# Nanobody variants against KaiB

The starting design was a nanobody that lay with its CDR3 loop along an exposed strand of KaiB, a circadian clock protein, here from Betaproteobacteria. All structures and outcomes below were computed, and no affinity was measured. Residues are numbered sequentially along each chain, without an antibody numbering scheme.

Target sequence: MGEHGKFKYRFLLYVTGRTPRSLRACANLRHICEQYLGGEGIAYELSLIDILEHPELAETAHILATPAMIRTAPPPVCRIIGDLSDAAKVLAALGILDSDLPSGPSHKENMP

Starting nanobody: QVQLVESGGGVVQAGGSLRLSCAASGSGLRFEIMAWYRQAPGNVRRLVAAIGYDGGKINYEDSVRGRFTISRDNAENTVSLQMNSLKPEDTAIYYCNVEAVNIVTGIITWSWGQGTQVTVSS

Structure prediction before any mutation:
Amino acid sequence: MGEHGKFKYRFLLYVTGRTPRSLRACANLRHICEQYLGGEGIAYELSLIDILEHPELAETAHILATPAMIRTAPPPVCRIIGDLSDAAKVLAALGILDSDLPSGPSHKENMP
Amino acid sequence: QVQLVESGGGVVQAGGSLRLSCAASGSGLRFEIMAWYRQAPGNVRRLVAAIGYDGGKINYEDSVRGRFTISRDNAENTVSLQMNSLKPEDTAIYYCNVEAVNIVTGIITWSWGQGTQVTVSS
């Protein structure tokens, strides 16, 4: 997590082909990011990677199943497998409910 | 990666004008859609205007139609929003948003700028 008062989240979404399931996973992630990052004015970017077009990228990222989401920024790296339809699971993995967001339920205080 | 640099925000009297600009960059990218969104305090971020690569497919929020003009310069990968006849209700943080495609890989990336404040005083 960057502590410069500026956060840009980066997500990679790996899919197998441009199927309805793949597009749904992309839409789910885009919606979650907008609702929980965009609403707080937090910058983000998201890339859609089709492993049929880029099998070498899936190998390098050790993708074993799709859809797969990897948050590459901020640290630590976070991975979720599945179509991302369970928003609570995605939010927990993203640390949005458990991180330094204003007025959220607190974990143990560990602000650097 | 996509980098977006917004500029042109500020404080202006009602009836005045401002021009927002957003320069987009990234290696090997074509910016298929460039857009401006805005977020007033306590509200969701909403589309203001969007423009496609060829300058076609322009879309405006109803409340800004006729007052705001979106344009883009593909040589500089810059999208601009000319805002005329500004009203206090136009006060918001304005965000640049892009849909970029890598011309070699075809990878699609959506990215947001950090925002620029526009304040319209009565």

The binder's Ile108, Trp110 and Trp112 paired through backbone hydrogen bonds with the target's Leu48, Leu46 and Tyr44, respectively. In the binder's framework, Gln1 met the target's Arg10, Gln39 hydrogen-bonded to the backbone of its Gly39, and Arg45 formed a salt bridge with its Glu34. Each variant was made from, and compared with, the best design so far.

## Ile107→Met/Trp110→Gln

These two CDR3 swaps were predicted to diminish binding sharply. Ile107 had rested on the target's Ile49, and Trp110 on its Cys26, Arg30, Leu46 and Leu48. The variant could not be placed reliably, perhaps because glutamine cannot cover that largely nonpolar patch as an indole ring does.

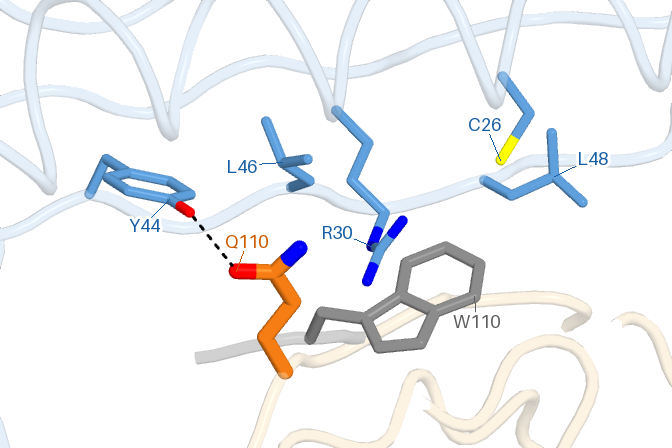
Trp110→Gln near the target's Cys26, Arg30, Leu46 and Leu48, with the old side chain gray, the new one orange and target residues blue. In every panel, a dashed line is a polar contact in that particular model; some don't hold up in repeat predictions, and the text doesn't count them.

## Thr105→Leu/Trp110→Asp

This pair was expected to hurt badly, and its docking was uncertain. Thr105 had lain against the target's His54, hydrogen-bonding to it through the backbone. Aspartate at 110 would put a small, charged group against the target's leucines, a likely cost, though the two swaps were not tested apart.

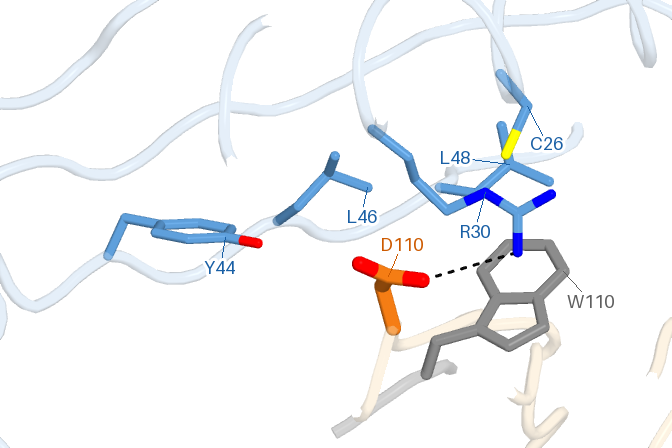
Trp110→Asp beside the target's Cys26, Arg30, Leu46 and Leu48.

## Ile108→Met/Ser111→Leu

The combination was computed to be strongly unfavorable, with no dependable binding mode. Leucine could not reproduce Ser111's side-chain hydrogen bond to the target's Lys8. Methionine could in principle keep the backbone pairing with the target's Leu48, but it lacks the β-branching that suits isoleucine to strands.

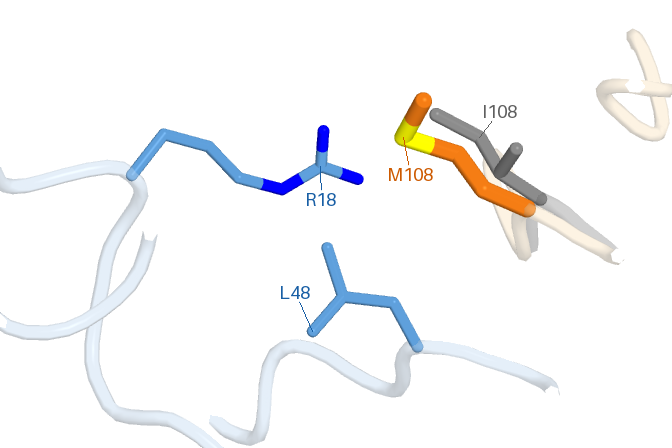
Ile108→Met with the target's Arg18 and Leu48.

## Thr109→Val/Ser111→Asp

A large loss of binding was predicted for this variant, whose position on the target was unresolved. Thr109 had lain against the target's Glu45 and hydrogen-bonded to its Ser47. Valine keeps threonine's shape without the hydroxyl, and aspartate at 111 may have been repelled by Glu45.

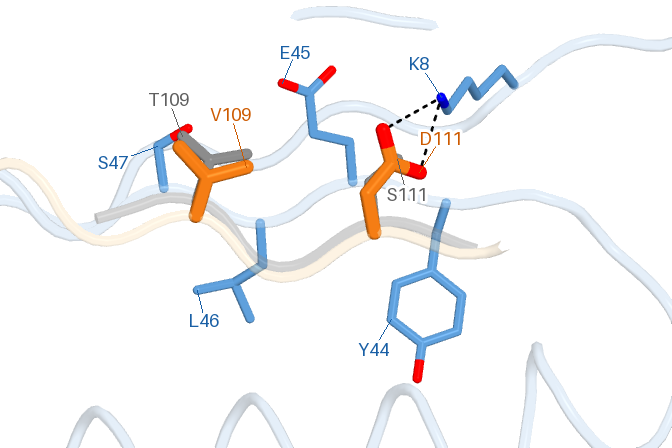
Thr109→Val/Ser111→Asp near the target's Lys8, Glu45 and Ser47.

## Ile107→Val/Ile108→Arg

Replacing both isoleucines was expected to hurt greatly, and no trustworthy complex emerged. Valine offers less surface to the target's Ile49, while arginine would bring positive charge near its Arg18. Either could have unsettled the pairing with the target's Leu48.

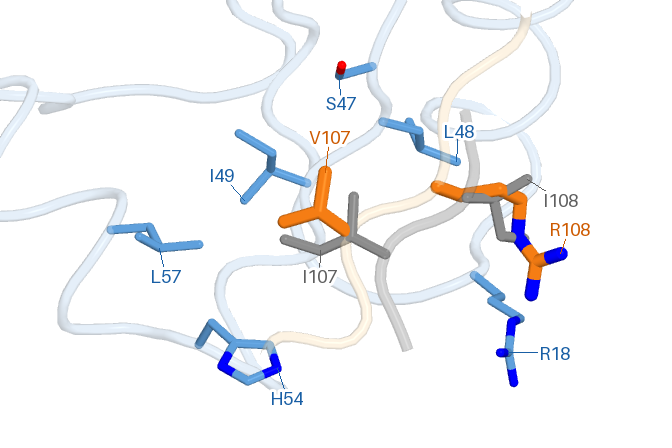
Ile107→Val/Ile108→Arg alongside the target's Arg18, Leu48 and Ile49.

## Thr105→Gln/Ile107→Asp

These swaps were computed to be highly unfavorable. The old side chains had covered the target's His54 and Ile49, and the new ones could not be located with confidence. Aspartate seems a poor partner for nonpolar Ile49, particularly with the target's acidic Asp50 and Glu53 nearby.

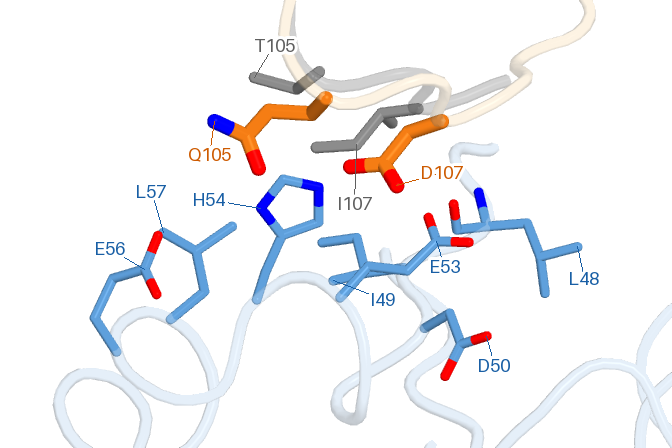
Thr105→Gln/Ile107→Asp laid onto the earlier pose, near the target's Ile49, Asp50, Glu53 and His54.

## Ile107→Phe/Thr109→Leu

This variant was predicted to diminish binding, though less severely than the preceding ones. Its placement was also doubtful. Phenylalanine kept a nonpolar partner for the target's Ile49, but leucine had no hydroxyl for its Ser47, and both swaps removed β-branching.

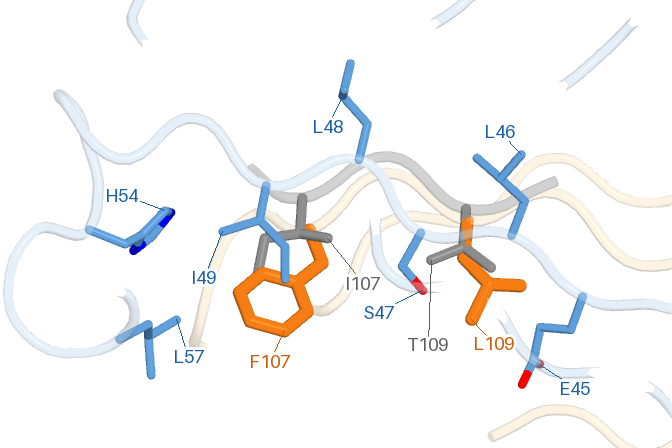
Ile107→Phe/Thr109→Leu with the target's Glu45, Ser47 and Ile49.

## Thr109→Arg/Ser111→Gln

Lengthening these two side chains was expected to hurt considerably, and the binding mode became uncertain. Arginine might have paired with the target's Glu45, but no such gain could be established. Compact threonine may simply have fitted better across Glu45 and Ser47.

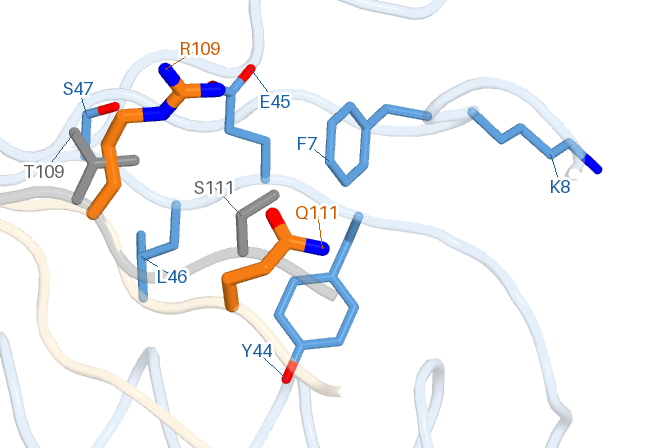
Thr109→Arg/Ser111→Gln beside the target's Lys8, Glu45 and Ser47.

## Ile107→Asp/Ser111→Arg

Predicted binding fell steeply with this pair, which gave no reliable complex. Aspartate again removed the nonpolar partner of the target's Ile49. Arginine, replacing the serine that had bonded to the target's Lys8, may have added repulsion between like charges.

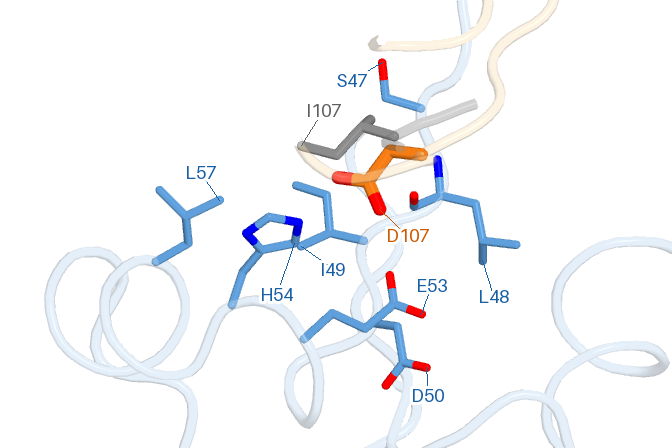
Ile107→Asp laid onto the earlier pose, near the target's Ile49, Asp50 and Glu53.

## Gly106→Asp/Ser111→Tyr

This pair was predicted to boost binding and became the best design so far. Gly106 had made no lasting contact, whereas Asp106 grazed the target's His54. Tyr111 gave up the hydrogen bond to the target's Lys8 and lay against its Glu45, where a flat ring can cover the side chain's carbons.

The nanobody also shifted. Its Ile108 now packed against the target's Leu48, while its Gln1 left the target's Arg10 and its Arg45 lost the salt bridge to Glu34. The gain may reflect a closer fit along the strand, and cannot be assigned to one swap.

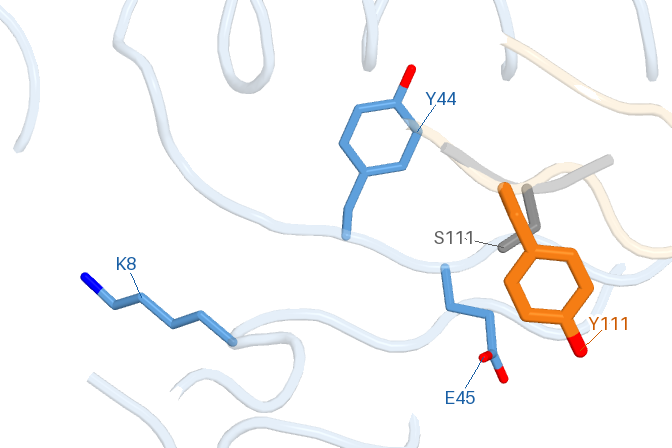
Ser111→Tyr with the target's Lys8, Tyr44 and Glu45.

## Thr105→Pro/Ile108→Leu

On the new background, these swaps were computed to be very unfavorable and left the docking unresolved. Proline restricts the backbone and lacks an amide hydrogen, which could have disturbed the bond to the target's His54. Leucine branches differently from isoleucine and may have fitted the target's Leu48 less well.

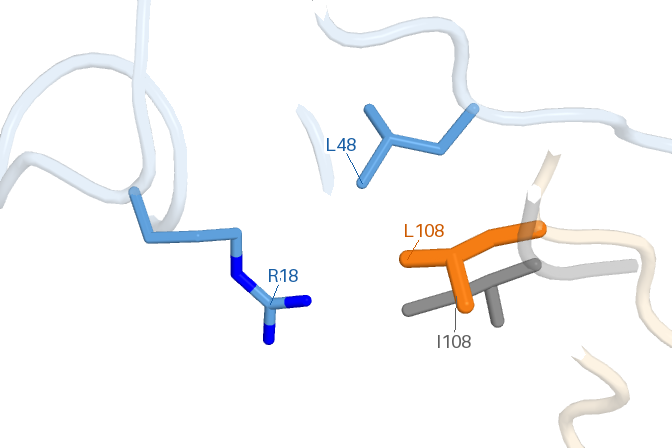
Ile108→Leu near the target's Arg18 and Leu48.

## Val104→Ile/Thr105→Asp

The pair was expected to help, and both swaps were carried forward. Val104 had no steady contact, but the larger Ile104 brushed the target's His54. Asp105 kept the backbone hydrogen bond to that histidine, and the binder's Arg45 regained its salt bridge to the target's Glu34, also packing against it. The new side chains may have settled the loop, although the small local changes do not establish this.

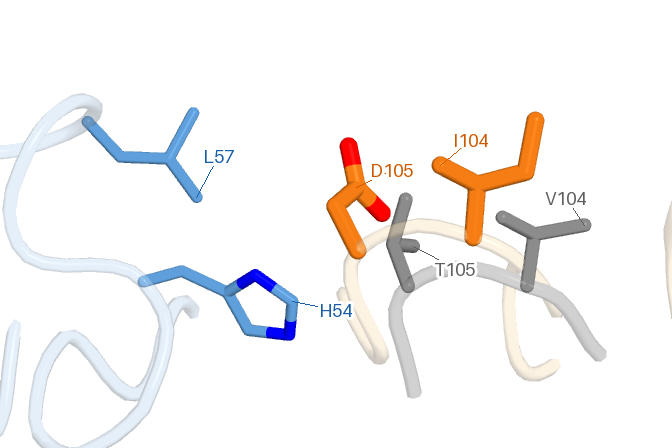
Val104→Ile/Thr105→Asp beside the target's His54 and Leu57.

## Thr109→Ser/Tyr111→Arg

These changes were predicted to diminish binding greatly, leaving no dependable placement. Serine kept a hydroxyl but lacked the methyl group that may have helped Thr109 pack on the target's Glu45. Tyr111 had by then only lightly touched the target's His4 and Glu45, so its contacts explain little.

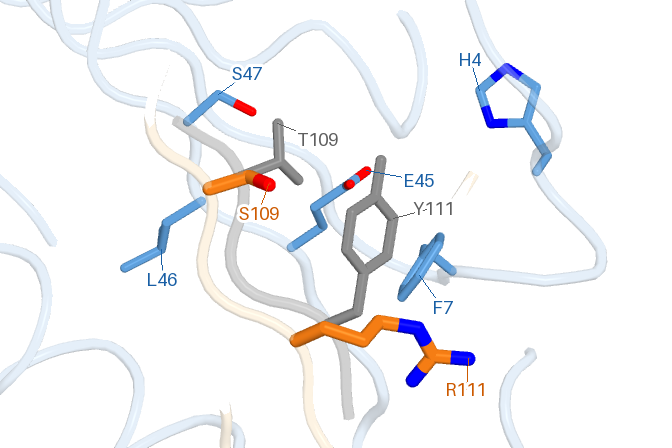
Thr109→Ser/Tyr111→Arg near the target's His4, Glu45 and Ser47.

## Ile104→Asn/Thr109→Asn

Two asparagines were computed to be markedly unfavorable, and the complex was uncertain. Ile104 had made only a glancing contact with the target's His54. Asparagine can hydrogen-bond, but it favors strands less than threonine does, which may have mattered opposite the target's Ser47.

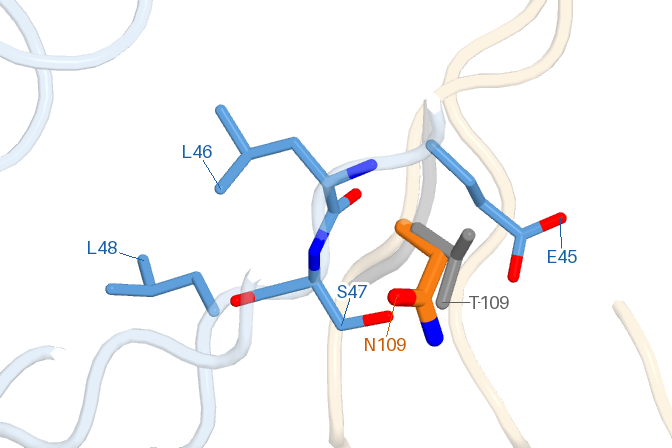
Thr109→Asn laid onto the earlier pose, by the target's Glu45 and Ser47.

## Asp105→Asn/Ile108→Leu

This conservative pair was expected to hurt substantially. Asn105 lost the backbone hydrogen bond to the target's His54 and only skimmed His54 and Leu57. Leu108 kept the backbone pairing with the target's Leu48 but no longer packed against it, and the binder's Arg45 lost its hold on the target's Glu34. Strand pairing alone appeared insufficient.

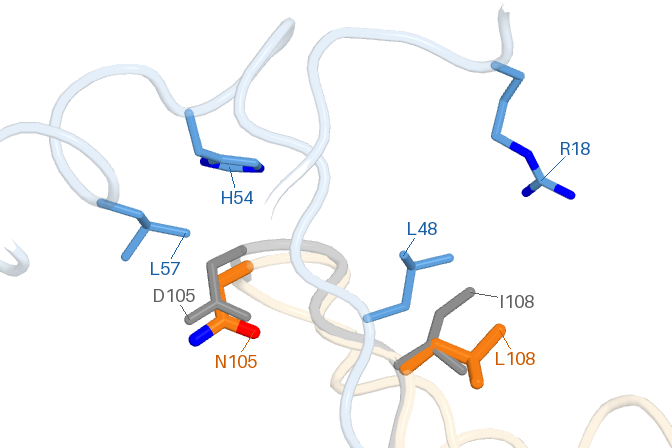
Asp105→Asn/Ile108→Leu with the target's Leu48, His54 and Leu57.

## Asn97→Thr/Ile108→Leu

A large drop in binding was predicted here, with no reliable placement. The binder's Asn97, in CDR3, had only just reached the target's Arg30. Leu108 had now fared poorly with three different partner swaps, suggesting that isoleucine's shape mattered against the target's Leu48, though that swap was never isolated.

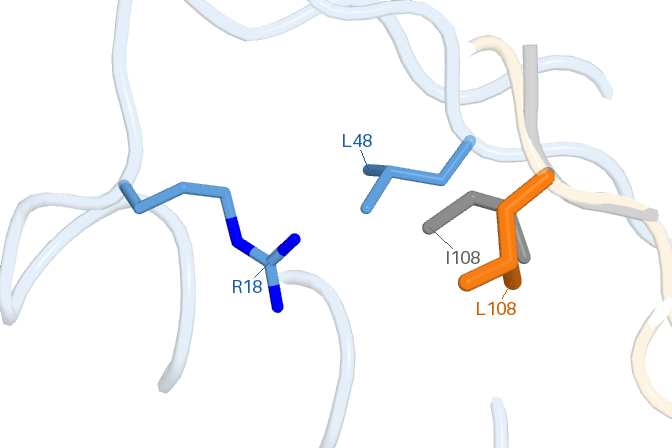
Ile108→Leu laid onto the earlier pose, near the target's Arg18 and Leu48.

## Thr109→Asn/Tyr111→Trp

This variant was computed to be strongly unfavorable, and its docking remained in doubt. Tryptophan kept an aromatic ring for the target's His4 and Glu45, but a bulkier one. Since asparagine again displaced the threonine bonded to the target's Ser47, the result said little about tryptophan itself.

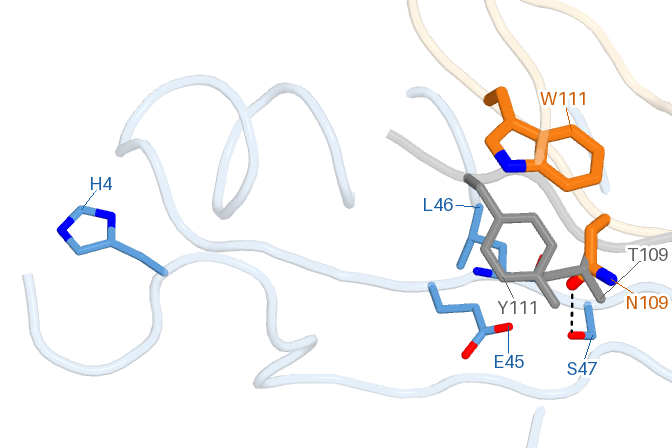
Thr109→Asn/Tyr111→Trp beside the target's His4, Glu45 and Ser47.

## Ile33→Thr/Val101→Thr

These swaps, in CDR1 and CDR3, were predicted to boost binding and were kept. Neither position had steady target contact before or after. Elsewhere, the binder's Tyr37 gained a hydrogen bond and packing with the target's Glu34, while the binder's Arg45 lost its salt bridge and packing there. The effect was presumably indirect, perhaps through a small adjustment of the loops.

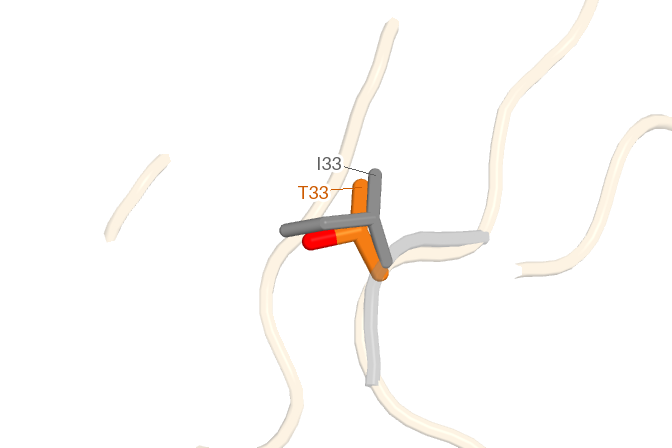
Ile33→Thr with the old binder laid onto the new pose, and no target residue close enough to draw.

## Glu32→Asp/Gly56→Arg

This CDR1 and CDR2 pair was expected to make essentially no difference and was not kept. Both positions lacked lasting target contact, before and after. The binder's Val44 gained packing against the target's Gln35, without a clear benefit.

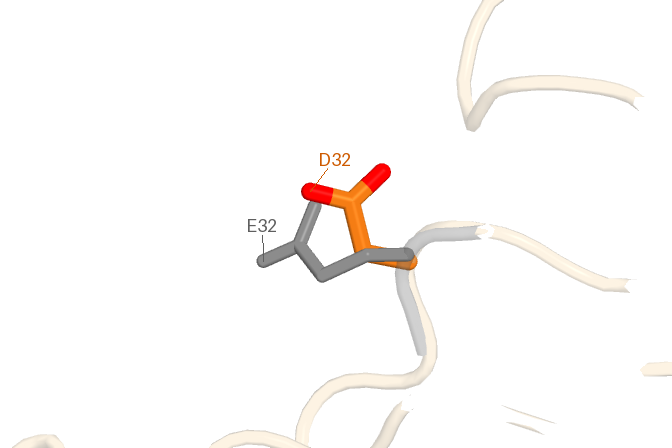
Glu32→Asp, with no target residue near enough to be drawn.

## The resulting design

The best design overall carried Ile33→Thr/Val101→Thr/Val104→Ile/Thr105→Asp/Gly106→Asp/Ser111→Tyr. It was predicted to bind far better than the starting design, and its interface was modelled with confidence.

Final nanobody: QVQLVESGGGVVQAGGSLRLSCAASGSGLRFETMAWYRQAPGNVRRLVAAIGYDGGKINYEDSVRGRFTISRDNAENTVSLQMNSLKPEDTAIYYCNVEATNIIDDIITWYWGQGTQVTVSS

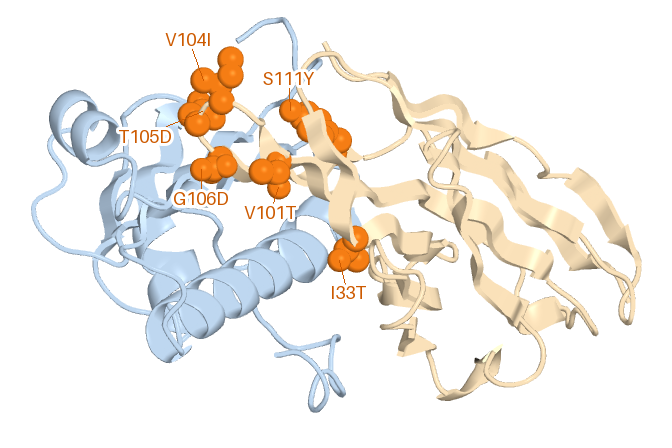
The whole final complex, with the target pale blue, the binder pale orange and side chains that differ from the start as orange spheres.

## What KaiB wants from a binder

The predictions favored a CDR3 paired with the target's strand, with backbone bonds to Leu46 and Leu48. On the binder, that meant nonpolar Ile107 against the target's Ile49 and Leu57, β-branched Ile108 against Leu48, and Thr109 offering packing to Glu45 and a hydroxyl to Ser47. Trp110 supplied a large ring across the target's Cys26, Arg30, Leu46 and Leu48.

At the edges, the favored design had Asp105 and Asp106 hydrogen-bonded to the target's His54, the former through the backbone, and the ring of Tyr111 against its His4 and Glu45. The framework contributed Trp112 against the target's Tyr44, Tyr37 bonded to its Glu34, and Gln39 bonded to the backbone of its Gly39.

Every variant that altered binder positions 107 to 110 was predicted to bind worse, even with similar side chains. Because swaps always came in pairs, individual preferences remain inferences. The predictions favored leaving that core intact, avoiding charge, lost branching or a smaller side chain there, and seeking gains at its flanks and in nearby loop positions.